An arginine stands out on the target, a GatB/YqeY domain-containing protein, meeting acidic, aromatic and aliphatic side chains of a 75-residue minibinder.

Target: MSLKQSIEAEIKNAMRSKDKDRLRALRSIKSMIMLEETKGSEKGMTEDEEIKLLTKAAKQRRDSLEIYEQQGREDLAATEQSELDIINEFLPKQLSEEELEGELKAIITEVGAEGPKDMGKVMGVATKKLAGKADGKMISQKVKQLLS

Starting binder: MSEERKEAFRNAALEALQLAKDEGADEAYFLENELHLVERARLRGAQNLGVDDYDEIDEEAEARIFREAMAEVLQ

Predicted complex (target, then binder):
Amino acid sequence: MSLKQSIEAEIKNAMRSKDKDRLRALRSIKSMIMLEETKGSEKGMTEDEEIKLLTKAAKQRRDSLEIYEQQGREDLAATEQSELDIINEFLPKQLSEEELEGELKAIITEVGAEGPKDMGKVMGVATKKLAGKADGKMISQKVKQLLS
Amino acid sequence: MSEERKEAFRNAALEALQLAKDEGADEAYFLENELHLVERARLRGAQNLGVDDYDEIDEEAEARIFREAMAEVLQ
């Protein structure tokens, strides 16, 4: 089942339950899918393209969440957190911090990374292997920490 | 889209753009995330007026107002 098909089904479910935050998140994803389709991707998206789309949607909410929290706007932050949680339902199971650290240590060993100069090598493998399973900012921060 | 809704949308867009700029966002960020930021301004403007953000959507007016707000914040 494609992401588009799943999103359209979930929109119908969210309309029946009258869940406004869920509808907003789902409709935003649908809009992103339709925009991507206008770029000439007529045969639909690959699984990797779907993960990239959802990851961008999640990042948009995390960026807003960080801004609103820093400005003391808990009212706005709550909405962003709610939509972020909903978007994450369509991504692979998210890694805990401990799981992420373990995965990154294994990658560092696999590529023979020895220090900060090897960050690009580690990030290249990590972003592919962990696509959609962890926040890209958290991945980069943890890799930087581990290579220090 | 009523003039009241347009004003609420504009004010929400200016606020959101300025907050993002203060955190390091630039023109490339605003253009890459334009649809999302428009949706946020729509929601926030509707909240400020106590109305439903799904009512009376006017995407053409919103895009125009958002681009004007973006230009103002970036100057």

That arginine is the target's Arg24. All mutations are in the binder, and each mutant is built from and compared with the best design so far. Every structure and outcome here is a computed view of the interface, with nothing measured in a lab.

## Mutant 1

Glu15 forms a salt bridge with the target's Arg73, while Leu35 grazes the target's own Leu35. Is binding preserved with aspartate in place of Glu15 and valine in place of Leu35?

Prediction: Yes, essentially preserved. Asp15 keeps the bridge and Val35 makes no lasting contact, so the extra length seems dispensable. The starting design stays.

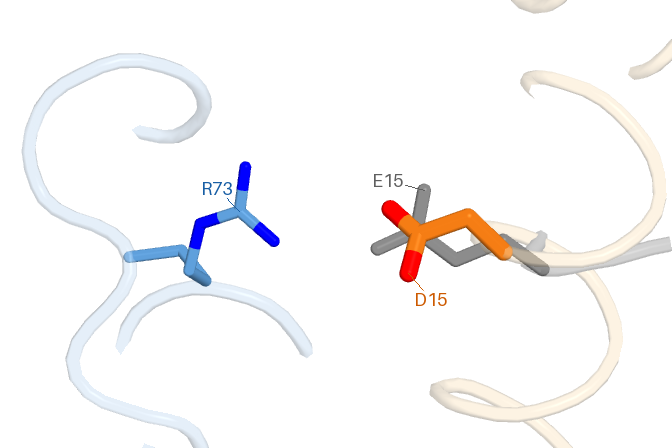
Aspartate in place of Glu15 beside target Arg73, with the old side chain gray, the new one orange and target residues blue. Only one of the repeated predictions is pictured each time, with dashes for its possible hydrogen bonds; the discussion ignores those that don't recur across predictions.

## Mutant 2

His36, on the binder's second helix, rests against the target's Gln60 and Arg61. Is binding preserved, improved or reduced with aspartate in place of His36?

Prediction: Greatly reduced. The binder cannot be placed reliably, leaving no contacts to interpret. A short, charged side chain may be a poor substitute for the ring's packing.

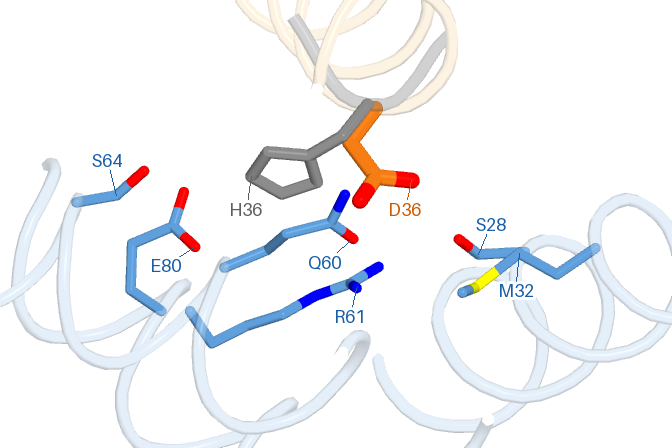
Aspartate in place of His36, overlaid on the earlier pose near target Gln60, Arg61 and Glu80.

## Mutant 3

Glu23 leans on the target's Ile67, and Gln47 skims its Thr79. What is the verdict on lysine in place of Glu23 and methionine in place of Gln47?

Prediction: Neutral. Lys23 still touches target Ile67, adding a salt bridge to Glu66 and a hydrogen bond to Gln70. Met47 meets the target's Asp75 and Leu76. Salt bridges lost elsewhere may offset these gains, and neither mutation is kept.

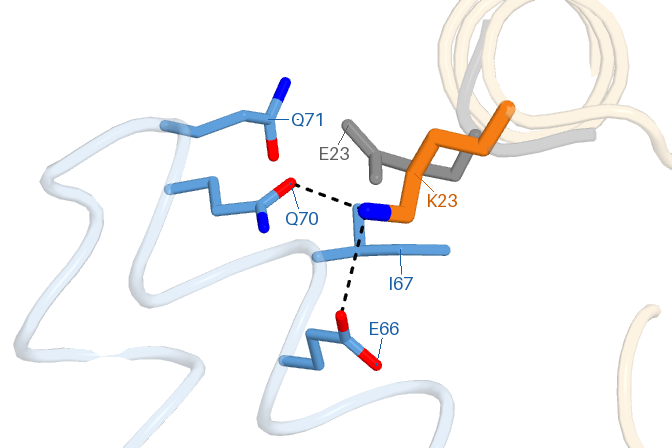
Lysine in place of Glu23, with target Glu66, Ile67 and Gln70.

## Mutant 4

Is binding preserved with aspartate in place of Glu23, the first-helix residue lying against the target's Ile67?

Prediction: Yes, about the same. Asp23 also reaches that isoleucine, suggesting that either acid will do. Glu23 stays.

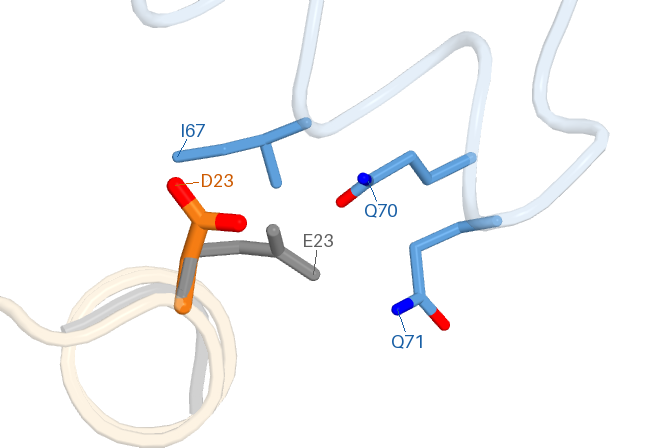
Aspartate in place of Glu23, with target Ile67, Gln70 and Gln71.

## Mutant 5

Asp53, in a binder loop, pairs with the target's Arg24. Is binding preserved, improved or reduced with glutamate in place of Asp53?

Prediction: Improved. The salt bridge remains, and binder Tyr29 gains contact with target Asp63, though some other contacts lapse. The longer acid may reach the arginine more comfortably. Glu53 is carried forward.

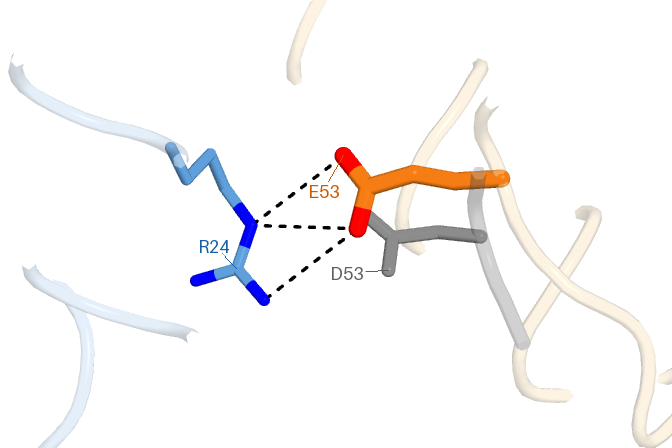
Glutamate in place of Asp53, beside target Arg24.

## Mutant 6

Glu23 now touches the target's Ile67, Gln70 and Gln71, while His36 lies against its Gln60 and Arg61 and hydrogen-bonds to Ser64. What is the verdict on lysine in place of Glu23 and glutamate in place of His36?

Prediction: Strongly detrimental. No dependable arrangement of the complex emerges. Lys23 is tolerated in mutant 3, so suspicion falls on Glu36.

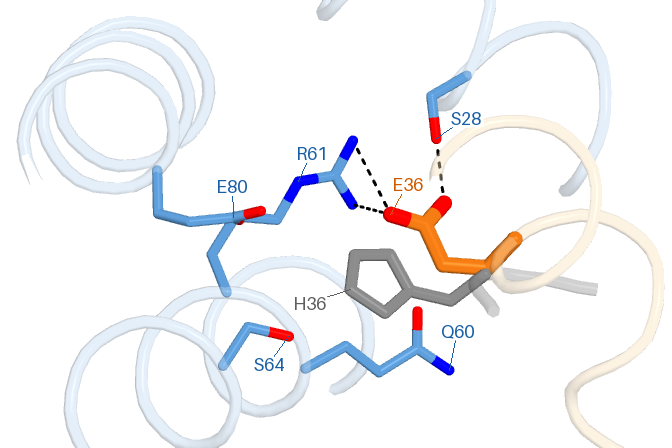
Glutamate in place of His36, with target Gln60, Arg61 and Ser64.

## Mutant 7

Is binding preserved with only glutamate in place of His36, the neighbor of the target's Gln60, Arg61 and Ser64?

Prediction: No, it is greatly reduced. Again the binder's position is uncertain, so this mutation alone suffices for the drop. An acid might seem to suit target Arg61, but lost ring packing and repulsion from target Glu80 could outweigh that attraction.

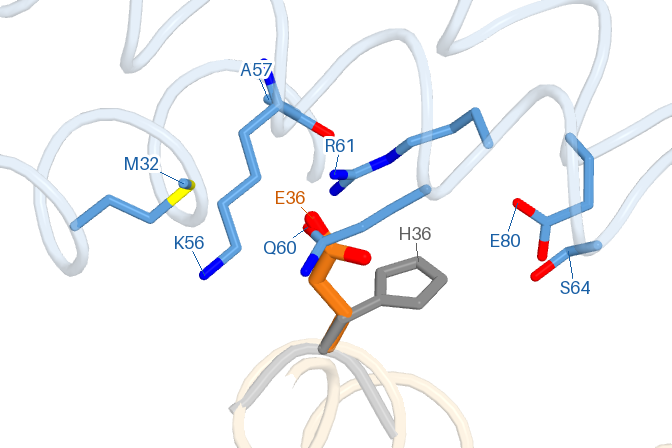
Glutamate in place of His36, overlaid on the earlier pose near target Gln60, Arg61, Ser64 and Glu80.

## Mutant 8

Asn33, on the second helix, hydrogen-bonds to the target's Gln60. Is binding preserved, improved or reduced with leucine in place of Asn33?

Prediction: Improved. Leu33 nestles against that glutamine, binder Tyr29 shifts to target Ile67, and His36 switches its hydrogen bond from target Ser64 to Glu80. Leucine favors helices and may help seat this one. Leu33 is carried forward.

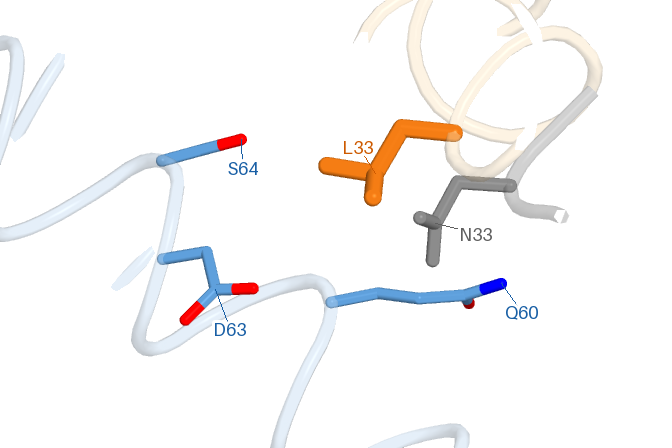
Leucine in place of Asn33, with target Gln60, Asp63 and Ser64.

## Mutant 9

Asp22 brushes the target's Gln71, while Glu23 hydrogen-bonds to it and lies along target Ile67 and Gln70. What is the verdict on glutamate in place of Asp22 and phenylalanine in place of Glu23?

Prediction: Detrimental. Glu22 remains peripheral. Phe23 covers the target's Glu66, Ile67 and Gln70 but loses the hydrogen bond. A bulky nonpolar ring may suit this largely polar patch poorly, though neither mutation is tested alone.

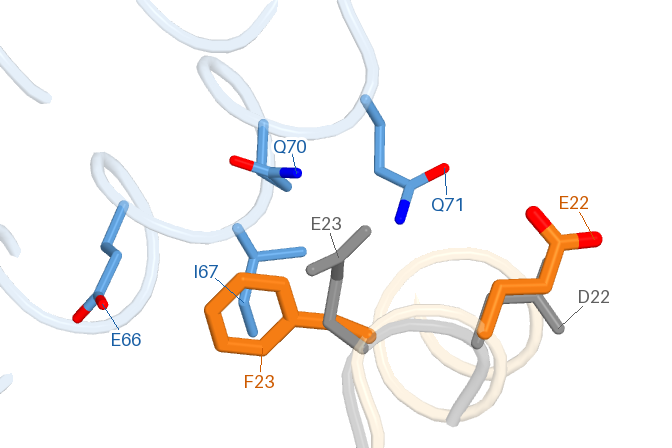
Phenylalanine in place of Glu23 and glutamate in place of Asp22, with target Glu66, Ile67, Gln70 and Gln71.

## Mutant 10

Leu33 contacts the target's Gln60. Arg44, farther along the same helix, pairs with target Asp75 and touches Leu76, but sits near the target's positive Arg73. Is binding preserved with histidine in place of Leu33 and leucine in place of Arg44?

Prediction: Preserved and improved. His33 keeps the packing and hydrogen-bonds to target Asp63, while Leu44 meets target Leu76 without the charge conflict. New hydrogen bonds also link Glu32's backbone to target Gln60, and His36 to target Arg61. Either mutation could be responsible, and both are carried forward.

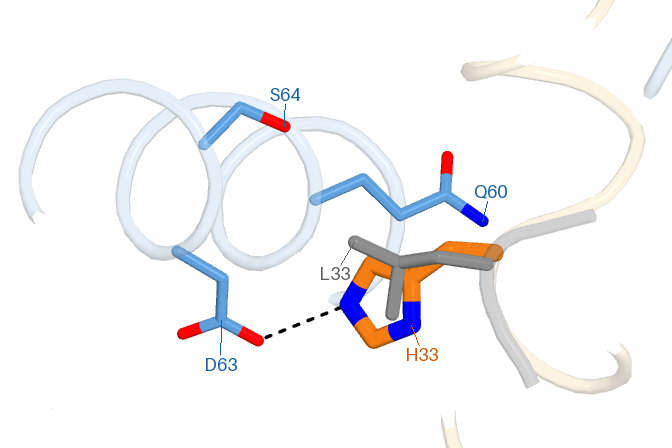
Histidine in place of Leu33, with target Gln60, Asp63 and Ser64.

## Mutant 11

Glu39, within the second helix, hydrogen-bonds to the target's Ser28 and forms a salt bridge with its Arg61. Is binding preserved, improved or reduced with proline in place of Glu39?

Prediction: Reduced. Pro39 has no stable partner. The lost polar contacts and proline's tendency to distort helices probably outweigh a bridge gained between binder Asp52 and target Lys20.

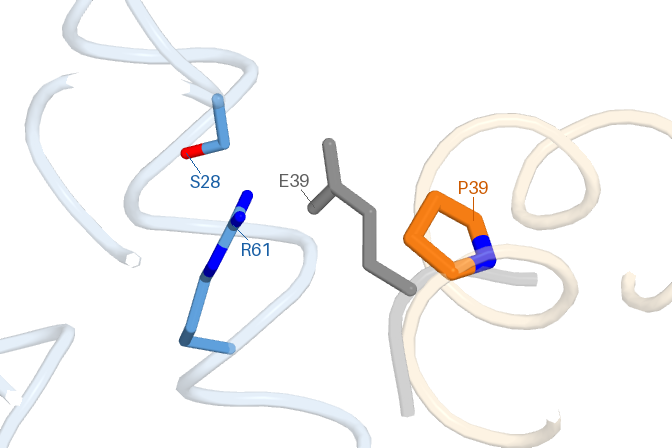
Proline in place of Glu39, with target Ser28 and Arg61.

## Mutant 12

His36 now hydrogen-bonds to the target's Arg61 and Glu80 while resting on its Gln60 and Arg61. What is the verdict on tyrosine in place of His36?

Prediction: Detrimental. Tyr36 retains the packing and bonds to target Ser64 and Glu80, but no longer to Arg61. Binder Glu23 and Tyr29 lose some packing, suggesting that the larger ring shifts the fit.

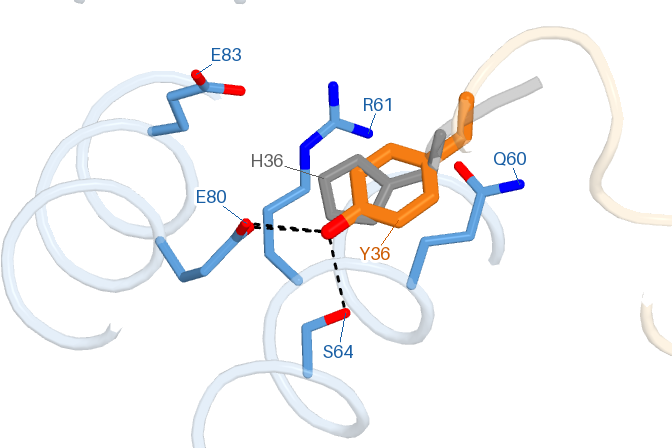
Tyrosine in place of His36, with target Gln60, Arg61, Ser64 and Glu80.

## Mutant 13

The loop residue Tyr54 lies on the target's Leu23 and Arg27 and hydrogen-bonds to the backbone of its Arg24. Is binding preserved with phenylalanine in place of Tyr54?

Prediction: Yes, essentially preserved. Phe54 spreads across target Lys20, Leu23, Arg24 and Arg27, perhaps making up for the missing hydroxyl. Tyr54 stays.

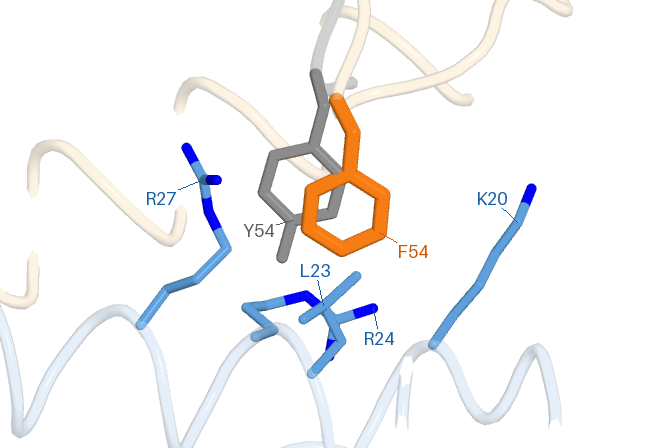
Phenylalanine in place of Tyr54, with target Lys20, Leu23, Arg24 and Arg27.

## Mutant 14

Arg40, on the second helix, bridges to the target's Glu80 and Glu83 but lies close to its Arg24 and Arg61. Is binding preserved, improved or reduced with valine in place of Arg40?

Prediction: Preserved. Val40 only grazes target Tyr68 and Glu80. Removing attraction and repulsion together may roughly balance out. Arg40 stays.

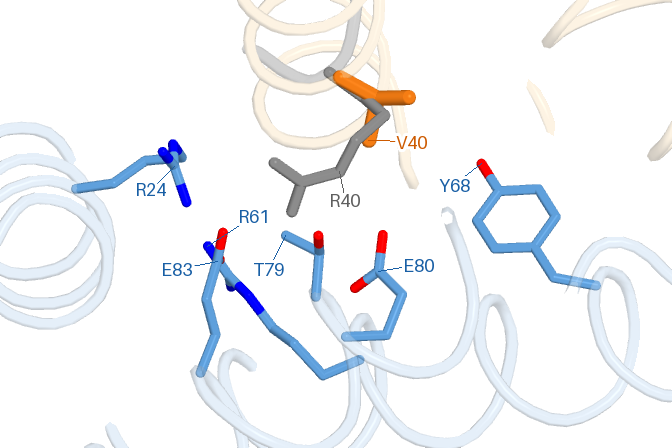
Valine in place of Arg40, with target Arg24, Arg61, Tyr68, Glu80 and Glu83.

## Mutant 15

His33 contacts the target's Gln60 and Asp63, and Tyr54 its Leu23, Arg24 and Arg27. What is the verdict on asparagine in place of His33 and glutamate in place of Tyr54?

Prediction: Neutral. Asn33 scarcely reaches target Gln60, while Glu54 forms a salt bridge with target Arg27. That bridge may compensate for the lost contacts, but the effects cannot be separated. Neither mutation is kept.

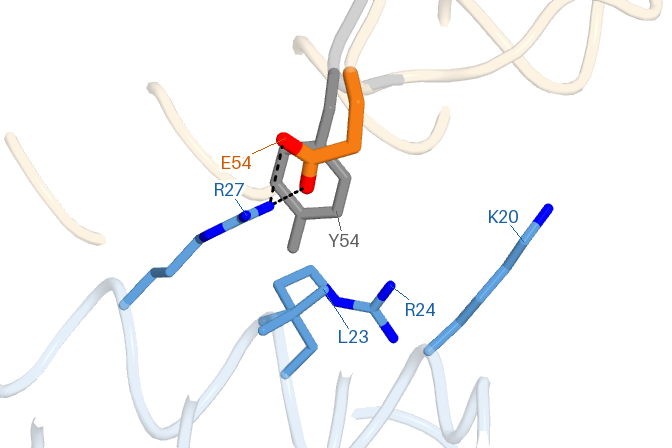
Glutamate in place of Tyr54, with target Leu23, Arg24 and Arg27.

## Mutant 16

Is binding preserved with tryptophan in place of Arg40, the salt-bridge partner of the target's Glu80 and Glu83?

Prediction: No, it is greatly reduced. Trp40 hydrogen-bonds to the target's Tyr68 and presses against its Tyr68, Leu76, Thr79 and Glu80, so the contacts alone do not explain the drop. Since valine gives up the same bridges harmlessly, rigid bulk is a plausible cause.

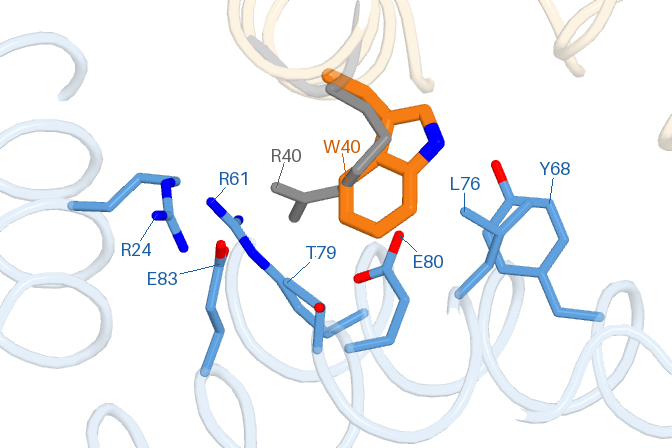
Tryptophan in place of Arg40, with target Tyr68, Leu76, Thr79 and Glu80.

## Mutant 17

Glu32 hydrogen-bonds through its backbone to the target's Gln60, and His36 engages target Gln60, Arg61 and Glu80. What is the verdict on tryptophan in place of Glu32 and aspartate in place of His36?

Prediction: Strongly detrimental. The complex cannot be modelled with confidence. Asp36 alone has that effect in mutant 2, making it the likely cause, and Trp32 offers no rescue.

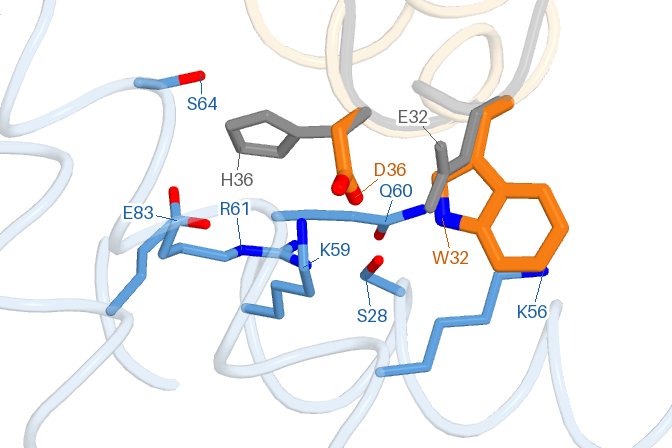
Aspartate in place of His36 and tryptophan in place of Glu32, overlaid on the earlier pose near target Lys56, Gln60 and Arg61.

## What the target wants

The best design overall is mutant 10, with histidine in place of Asn33, leucine in place of Arg44 and glutamate in place of Asp53. It ranks far above the start, with a confidently predicted interface.

Final binder: MSEERKEAFRNAALEALQLAKDEGADEAYFLEHELHLVERARLLGAQNLGVDEYDEIDEEAEARIFREAMAEVLQ

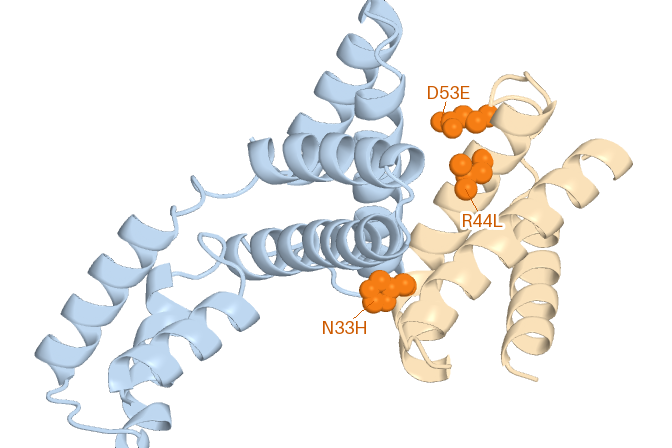
The final complex, with the target pale blue, the binder pale orange and side chains that differ from the start as orange spheres.

The predictions favor an interface built around the binder's second helix. His36 appears central, offering a compact ring that packs and hydrogen-bonds among the target's Gln60, Arg61 and Glu80, while Glu39 supplies an acid for target Ser28 and Arg61. Position 33 favors a side chain that packs against target Gln60, and histidine there does well together with a nonpolar Leu44 on target Leu76. In the loop, the longer acid at 53 is preferred opposite target Arg24.

There is more predicted freedom at binder position 23, which accepts either acid, and at 54, which accepts tyrosine or phenylalanine. Lys23 and Glu54 are each tolerated within a double mutant, and position 40 takes arginine or valine.

Above all, the predictions argue against acids at binder position 36 and tryptophan at 40. They also disfavor tyrosine at 36, proline at 39, and Phe23 combined with Glu22.